Substitutions in a minibinder against Staphylococcal accessory regulator U

The target is Staphylococcal accessory regulator U: MQIRIGRFISILYRKNQIFLSSVLKPLGLSASEYPILLVLYDDDGLTQEDLTSRLHLDKSAVARAIHSLEEKGFIHKEKDAADQRCNRISLMPPSLEVRPCIMEALDQWNEILMSGMNAEERDAAYQVLIRMTDNVKRR

The starting design is a 63-residue minibinder: SEEEERERKRRYLRYLRRVYPFVQKRLRREESSGDGSEKKIAMFKEQLAALEADMKKLEKELQ

Backbone model:
Amino acid sequence: MQIRIGRFISILYRKNQIFLSSVLKPLGLSASEYPILLVLYDDDGLTQEDLTSRLHLDKSAVARAIHSLEEKGFIHKEKDAADQRCNRISLMPPSLEVRPCIMEALDQWNEILMSGMNAEERDAAYQVLIRMTDNVKRR
Amino acid sequence: SEEEERERKRRYLRYLRRVYPFVQKRLRREESSGDGSEKKIAMFKEQLAALEADMKKLEKELQ
């Protein structure tokens, strides 16, 4: 049996964007901005170039999101002391304060996605998605 | 199911109750800042009003 999953990926992406935009809006965040914060929560003080690379997103899209986050006071951007060509991005207090709300929003989405799944199914879905993302990141 | 829908609403209401004090804190910081933005203050007040309306609606639906 030949399996094609592209349509399901498209549906999941669109529904993900709709849901996250709705729950992030009261926080003053968009669906394009929160992934930058997630990376910085794990690794604060990265360069804009590092963020672009880790997110696998278009460079100009990342730059716009960083600018918007800076205007909103969520992050601080400054020239890298070791390399003045680069900007380093660090979290401001509102980003630290909003982290539990962002995590709750992501958990709500995960529960919608995995409704009716047992622990084994949830783990399998996670592992399969990791493998799929790894396959496409090497391209 | 109806019970799954009610559980999602309860969780979302709990979420909004956590968001509300965060936006309040942002408003208070902006109001107390020497260079606070009237535009940002108005935006945060509008966000708080929308949150209040959403929470009230959910509270009614969950009765």

Each effect comes from comparing predictions, so structures and outcomes alike are computed rather than measured.

Round 1 makes two substitutions in the binder's first helix, R14K and P21A. Neither original residue keeps a steady contact with the target. The way I see it, the pair is a gain for predicted binding, and it becomes the baseline, the best design so far, on which further substitutions are made. K14 and A21 make no steady contact here either, so the contacts do not explain the gain. Proline lacks the backbone NH that a helix uses for hydrogen bonding, so alanine may steady the helix, but neither substitution can be credited alone.

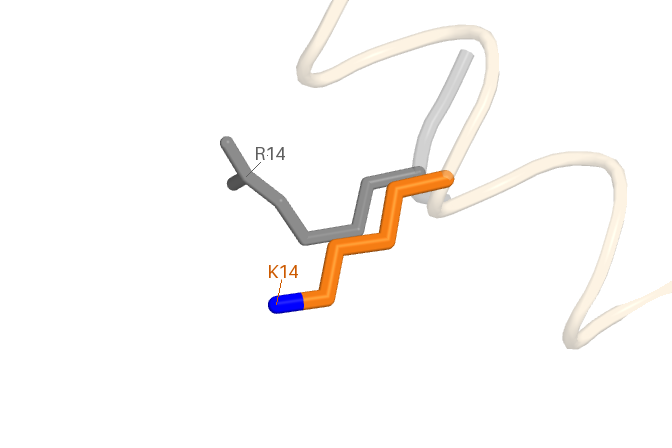
R14K, with the old side chain in gray and the new in orange; target residues, blue in close-ups, are too distant to be drawn here. These views use one predicted model apiece and draw its polar contacts as dashes; the text goes by what most predictions agree on, which may be fewer bonds.

Round 2 tries Y15F in the first helix. The binder's tyrosine rests against target V23, C101, E104 and A105, and hydrogen bonds to the backbone of V23. Here Y15F lowers predicted binding, and the baseline stands. Phenylalanine packs against the same residues, but it has no hydroxyl and the hydrogen bond disappears. With the packing preserved, that bond is the likely source of the difference.

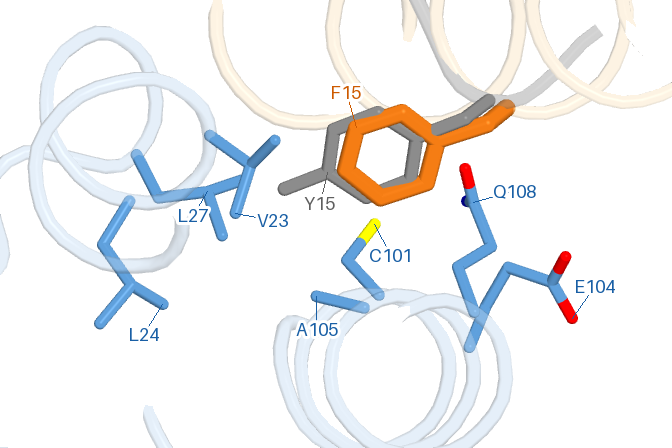
Y15F among target residues V23, L24, L27, C101, E104, A105 and Q108.

Round 3 tries R26F, farther along the first helix, where the arginine hydrogen bonds to the backbone of target K72 and lies against target P94. Judged against the baseline, R26F confers greatly diminished predicted binding and is dropped. The ring only grazes target P94 and E97, and other contacts shift. Binder R11 loses its salt bridge to target E104, while binder F22 and K25 stop packing against target F74 and E97, respectively. New contacts from binder Y15 to target Q108 and binder Q47 to target P26 do not compensate. A rigid ring probably fits poorly where a flexible chain lay, disturbing the wider interface.

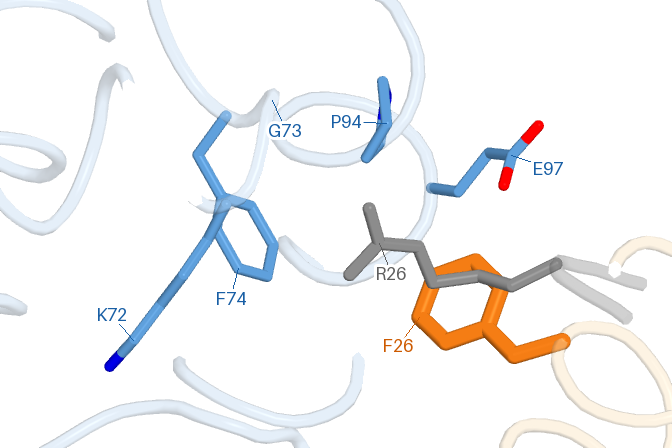
R26F beside target residues K72, G73, F74, P94 and E97.

Round 4 makes Y15N, putting a small amide in place of the ring that spans target V23, C101, E104 and A105 and bonds to the V23 backbone. The modelled interaction loses strength against the baseline, so tyrosine stays. Asparagine bonds to the backbone of target C101 and still touches E104, but gives up V23 and A105. Elsewhere, binder R11, Y12 and V23 gain contacts with target Q108, S22 and P26, respectively, while binder K25, R26 and R29 lose contacts around target P94 and E97. It seems that a hydrogen bond to a different partner cannot replace the reach and surface of tyrosine.

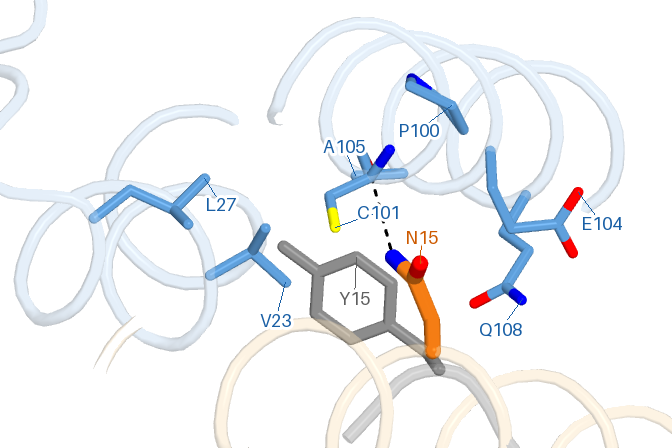
Y15N with target residues V23, L27, P100, C101, E104, A105 and Q108.

Round 5 makes R26M, again replacing the arginine that touches target P94 and bonds to the K72 backbone. For this binder, R26M is predicted to be roughly binding-neutral, and the baseline keeps arginine. Methionine holds the P94 contact without the hydrogen bond. That suggests the bond is dispensable, and that what suits this site is a long, flexible chain, which methionine has and phenylalanine lacks.

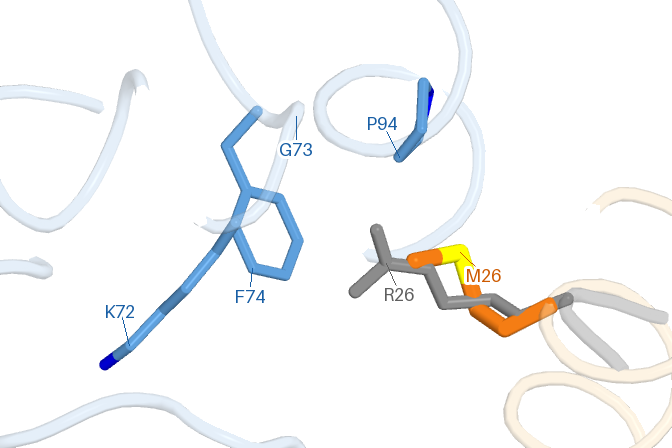
R26M next to target residues K72, G73, F74 and P94.

Round 6 tries R18M in the first helix, where the arginine only brushes target P100, C101 and E104. In the prediction, R18M makes the design bind the target better, and it joins the baseline. Methionine packs against those same residues. Its nonpolar chain probably suits the proline ring, the cysteine and the carbon stem of the glutamate better than a charged group that is costly to remove from water.

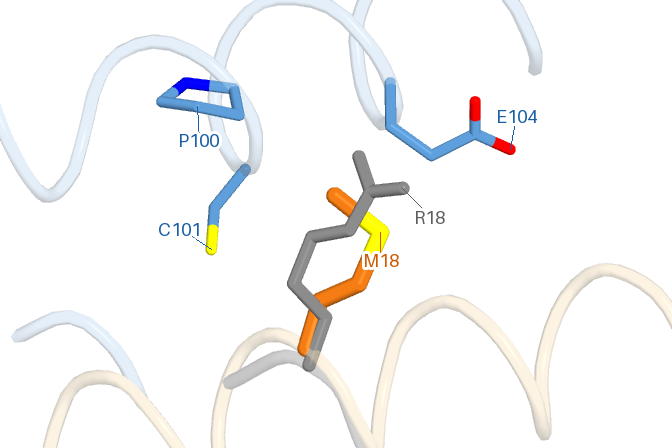
R18M with target residues P100, C101 and E104.

Round 7 makes A50E in the second helix, at an alanine with no lasting target contact. As I read the prediction, A50E is a non-event for binding, and it is not kept. The glutamate finds no steady partner either, so its charge presumably sits in solvent, where it matters little.

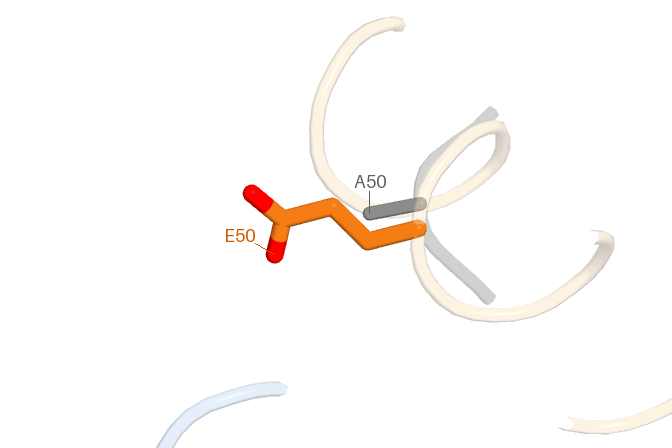
A50E, with no target residue near enough to be drawn.

Round 8 pairs R11S with R26S in the first helix. Binder R11 forms a salt bridge with target E104 and meets Q108 through packing and a backbone hydrogen bond. Binder R26 bonds to the target K72 backbone and, in this baseline, lies against both F74 and P94. Here the pair sharply lowers predicted binding and is discarded. The binder can no longer be placed reliably, so there are no new contacts to read. Serine is probably too short to reach these partners, though the loss cannot be divided between the two sites.

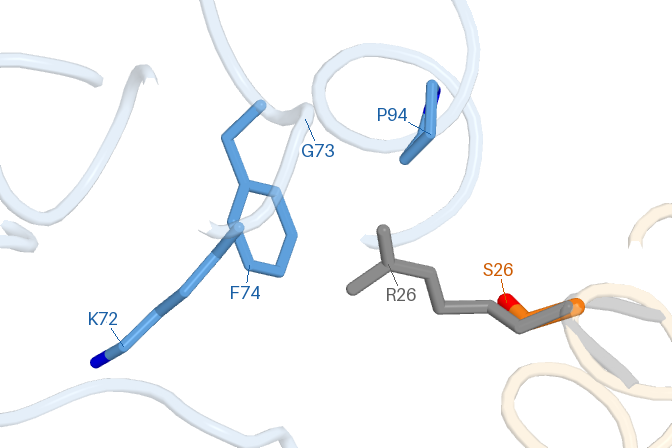
R26S laid onto the earlier design's pose, with target residues K72, G73, F74 and P94.

Round 9 tries R26H alone, at the arginine that contacts target K72, F74 and P94. Compared with the baseline, R26H confers much weaker predicted binding, so arginine remains. Histidine touches P94 and hydrogen bonds to target E97, but the K72 and F74 contacts go, and binder F22 loses its packing against P94. Two different rings have now fared badly where methionine is tolerated, which points to shape and flexibility more than charge.

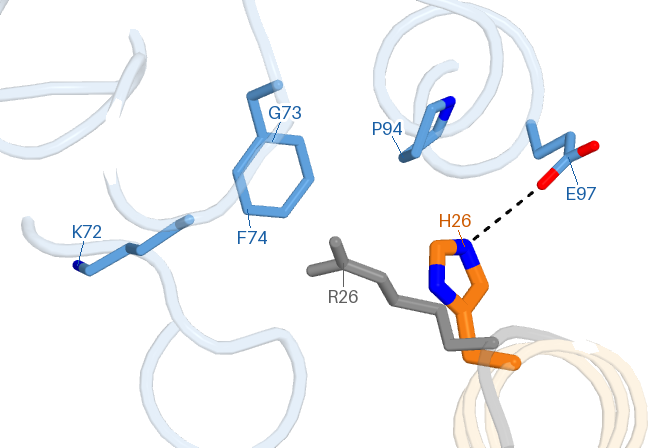
R26H near target residues K72, G73, F74, P94 and E97.

Round 10 combines K25R in the first helix with G34P in the binder's loop. The lysine lies against target E97, and the glycine has no steady target contact. The variant's modelled interaction keeps about the strength of the baseline, and neither substitution is carried forward. R25 retains the packing and adds a salt bridge to E97, P34 finds no partner, and binder R26 loses contact with target F74. The added salt bridge may be worth little because binder R29 already pairs with E97, or the two substitutions may offset each other.

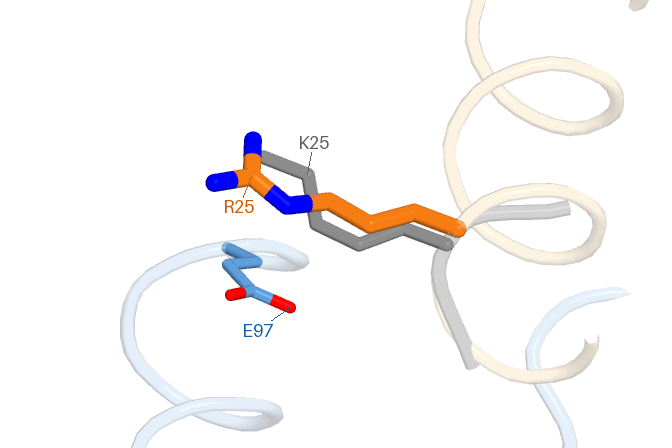
K25R beside target residue E97.

Round 11 makes Y15K and R29K, both in the first helix. The tyrosine bonds to the target V23 backbone and covers V23, C101, E104 and A105, while the arginine forms a salt bridge with target E97. For this binder, the pair severely hinders predicted binding and is rejected. No dependable arrangement of the complex emerges. I suspect Y15K, which puts a charge on a largely nonpolar patch, more than the conservative R29K, but this round does not separate them.

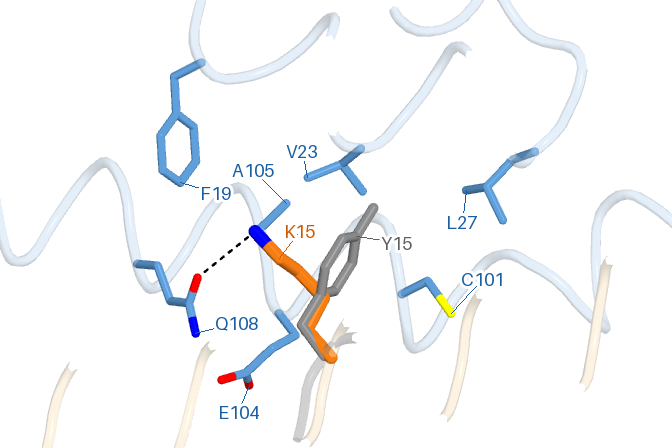
Y15K with target residues F19, V23, L27, C101, E104, A105 and Q108.

Round 12 combines R11E with K25R. Binder R11 pairs with target E104 and contacts Q108, and binder K25 rests against target E97. By prediction, these substitutions make the design bind the target far worse, and the baseline is unchanged. The binder's placement is too uncertain to give contacts. Since K25R is tolerated in round 10, albeit alongside G34P, the likelier cause is R11E, which would bring a negative charge near the target's acidic E104, D107 and E111.

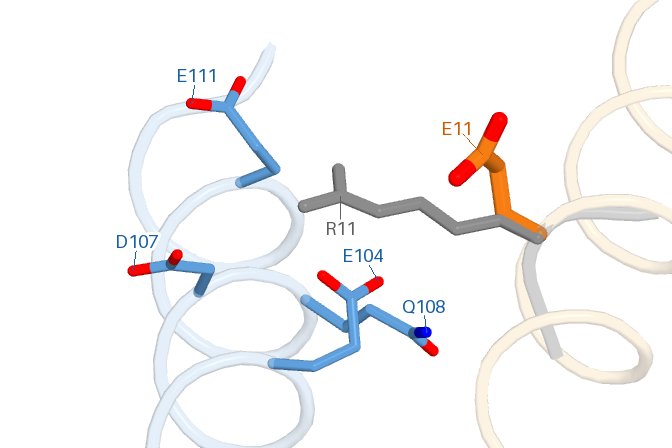
R11E laid onto the earlier design's pose, with target residues E104, D107, Q108 and E111.

Round 13 tries L51M in the second helix, where leucine sits against target P26. The way I see it, L51M is a loss for predicted binding, so leucine stays. Methionine only skims P26, although binder V19 gains a contact with target C101. Both side chains are nonpolar, so the difference is probably shape, with branched leucine meeting the proline ring more snugly.

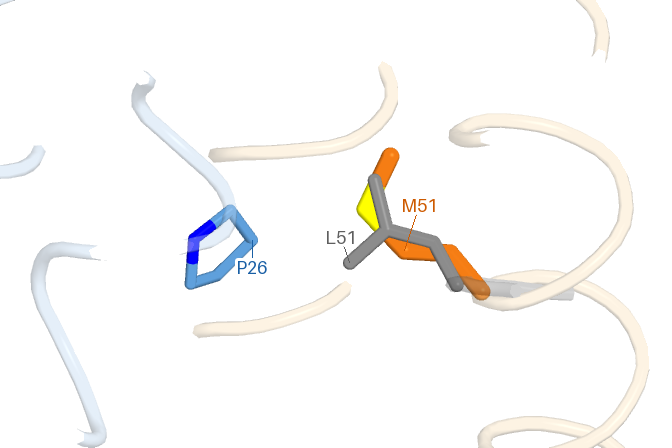
L51M beside target residue P26.

Round 14 makes R29A, trimming the first-helix arginine that forms a salt bridge with target E97. Here R29A keeps predicted binding about steady, and it is not adopted. Alanine has no lasting target contact, and binder R26 loses its contact with target F74. The salt bridge appears to contribute little, as is common where water competes for both charges. This also strengthens the suspicion that Y15K drives the loss in round 11.

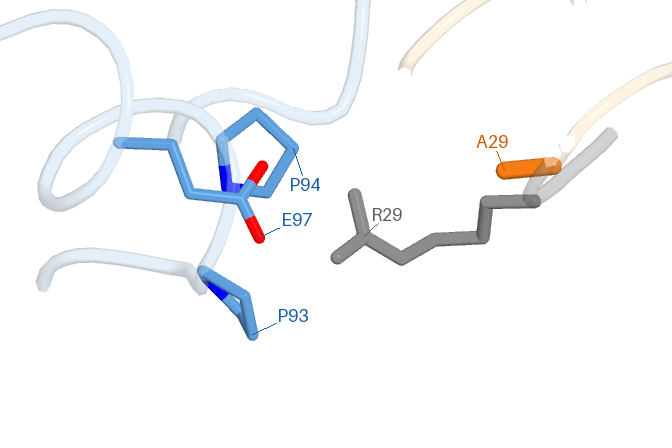
R29A with target residues P93, P94 and E97.

Round 15 pairs Y12F in the first helix with Q47T in the second. The tyrosine makes only glancing contact with target V23 and Q108, as does the glutamine with target P26. Judged against the baseline, the pair confers improved predicted binding, and both substitutions are carried forward. F12 now settles against target V23 and T47 against P26, while binder R26 loses contact with target F74. Less polar side chains plausibly suit this nonpolar stretch of the target, though either substitution could account for the gain.

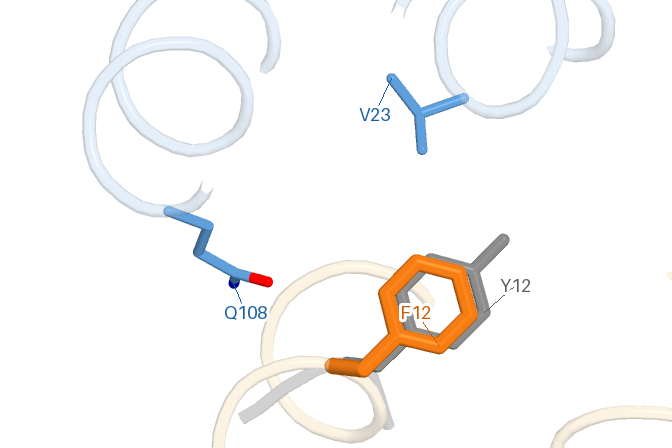
Y12F with target residues V23 and Q108.

Round 16 makes T47M and L51H, changing both second-helix residues that lie against target P26. The modelled interaction loses a great deal of strength against the baseline, which keeps threonine and leucine. M47 only brushes target P26, L27 and G28, H51 still packs against P26, and binder R26 regains target F74. Looser packing at 47 and a polar ring at 51 may both contribute, but their shares are unknown.

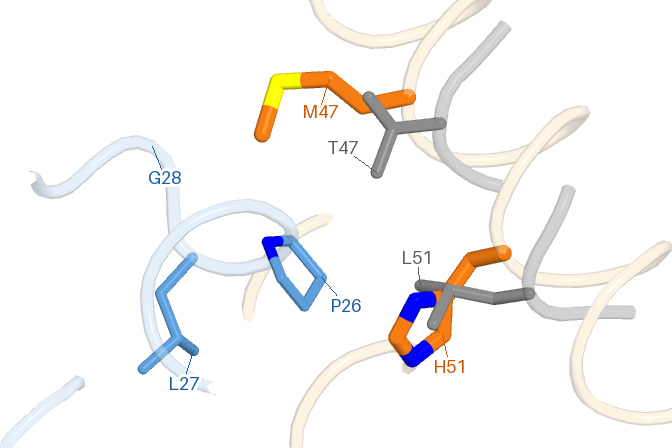
T47M and L51H with target residues P26, L27 and G28.

Round 17 makes F12H and K25H in the first helix. The phenylalanine rests on target V23, and the lysine now both packs against target E97 and forms a salt bridge with it. For this binder, the pair hinders predicted binding and is not kept. H12 leaves V23 and only grazes target Q108, while H25 stays against E97 with a hydrogen bond in place of the salt bridge. Salt bridges to E97 seem to matter little in earlier rounds, so the lost V23 packing is the likelier cause, though it is not tested alone.

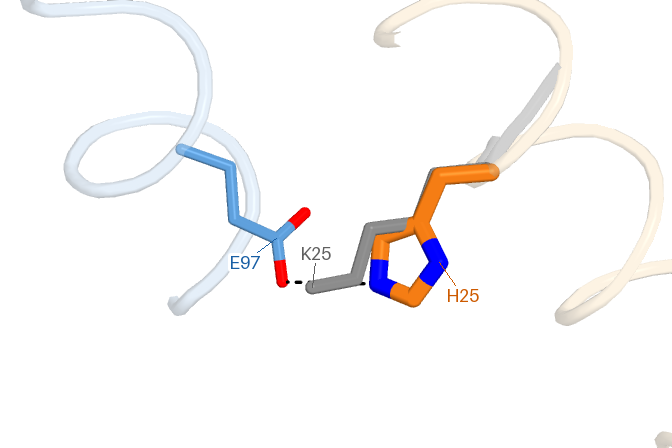
K25H beside target residue E97.

The best design overall is the baseline from round 15, which carries R14K, P21A, R18M, Y12F and Q47T. It has a confidently modelled interface and is predicted to bind far better than the start.

Its sequence is: SEEEERERKRRFLKYLRMVYAFVQKRLRREESSGDGSEKKIAMFKETLAALEADMKKLEKELQ

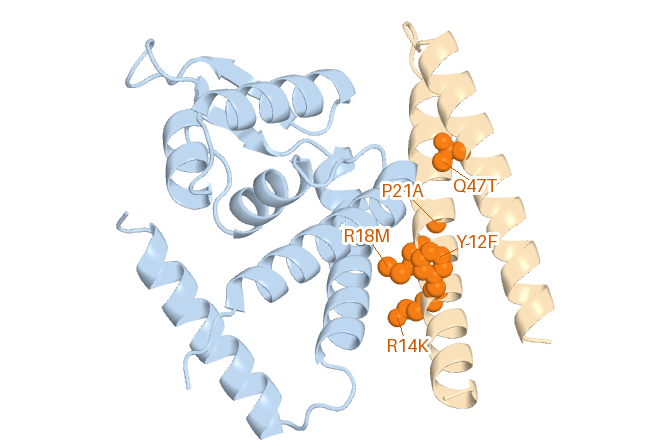
The whole final complex, with the target in pale blue, the binder in pale orange and the side chains that differ from the start as orange spheres.

The predictions favor a binder whose first helix lays nonpolar side chains across the target. F12 meets target V23, M18 covers target P100, C101 and E104, and tyrosine at 15 supplies both a ring for packing and a hydroxyl for the target V23 backbone. Binder V19 touches target P26 and L27, and binder F22 sits among target L27, F74, P94, E97 and V98, though neither is varied here. On the second helix, the favored pairing against target P26 is the branched T47 and L51.

Around that core, the predictions favor arginine at binder position 11, facing target E104, with which binder K14 also forms a salt bridge in the final model. Position 26 appears to need a long, flexible chain such as arginine or methionine, whereas salt bridges to target E97 look less important. The changes to avoid are rings at 26, loss of the tyrosine at 15 and methionine at 51. On the evidence of paired substitutions only, the predictions also disfavor an acid at 11, serines at 11 and 26, histidines at 12 and 25, and methionine at 47 with histidine at 51.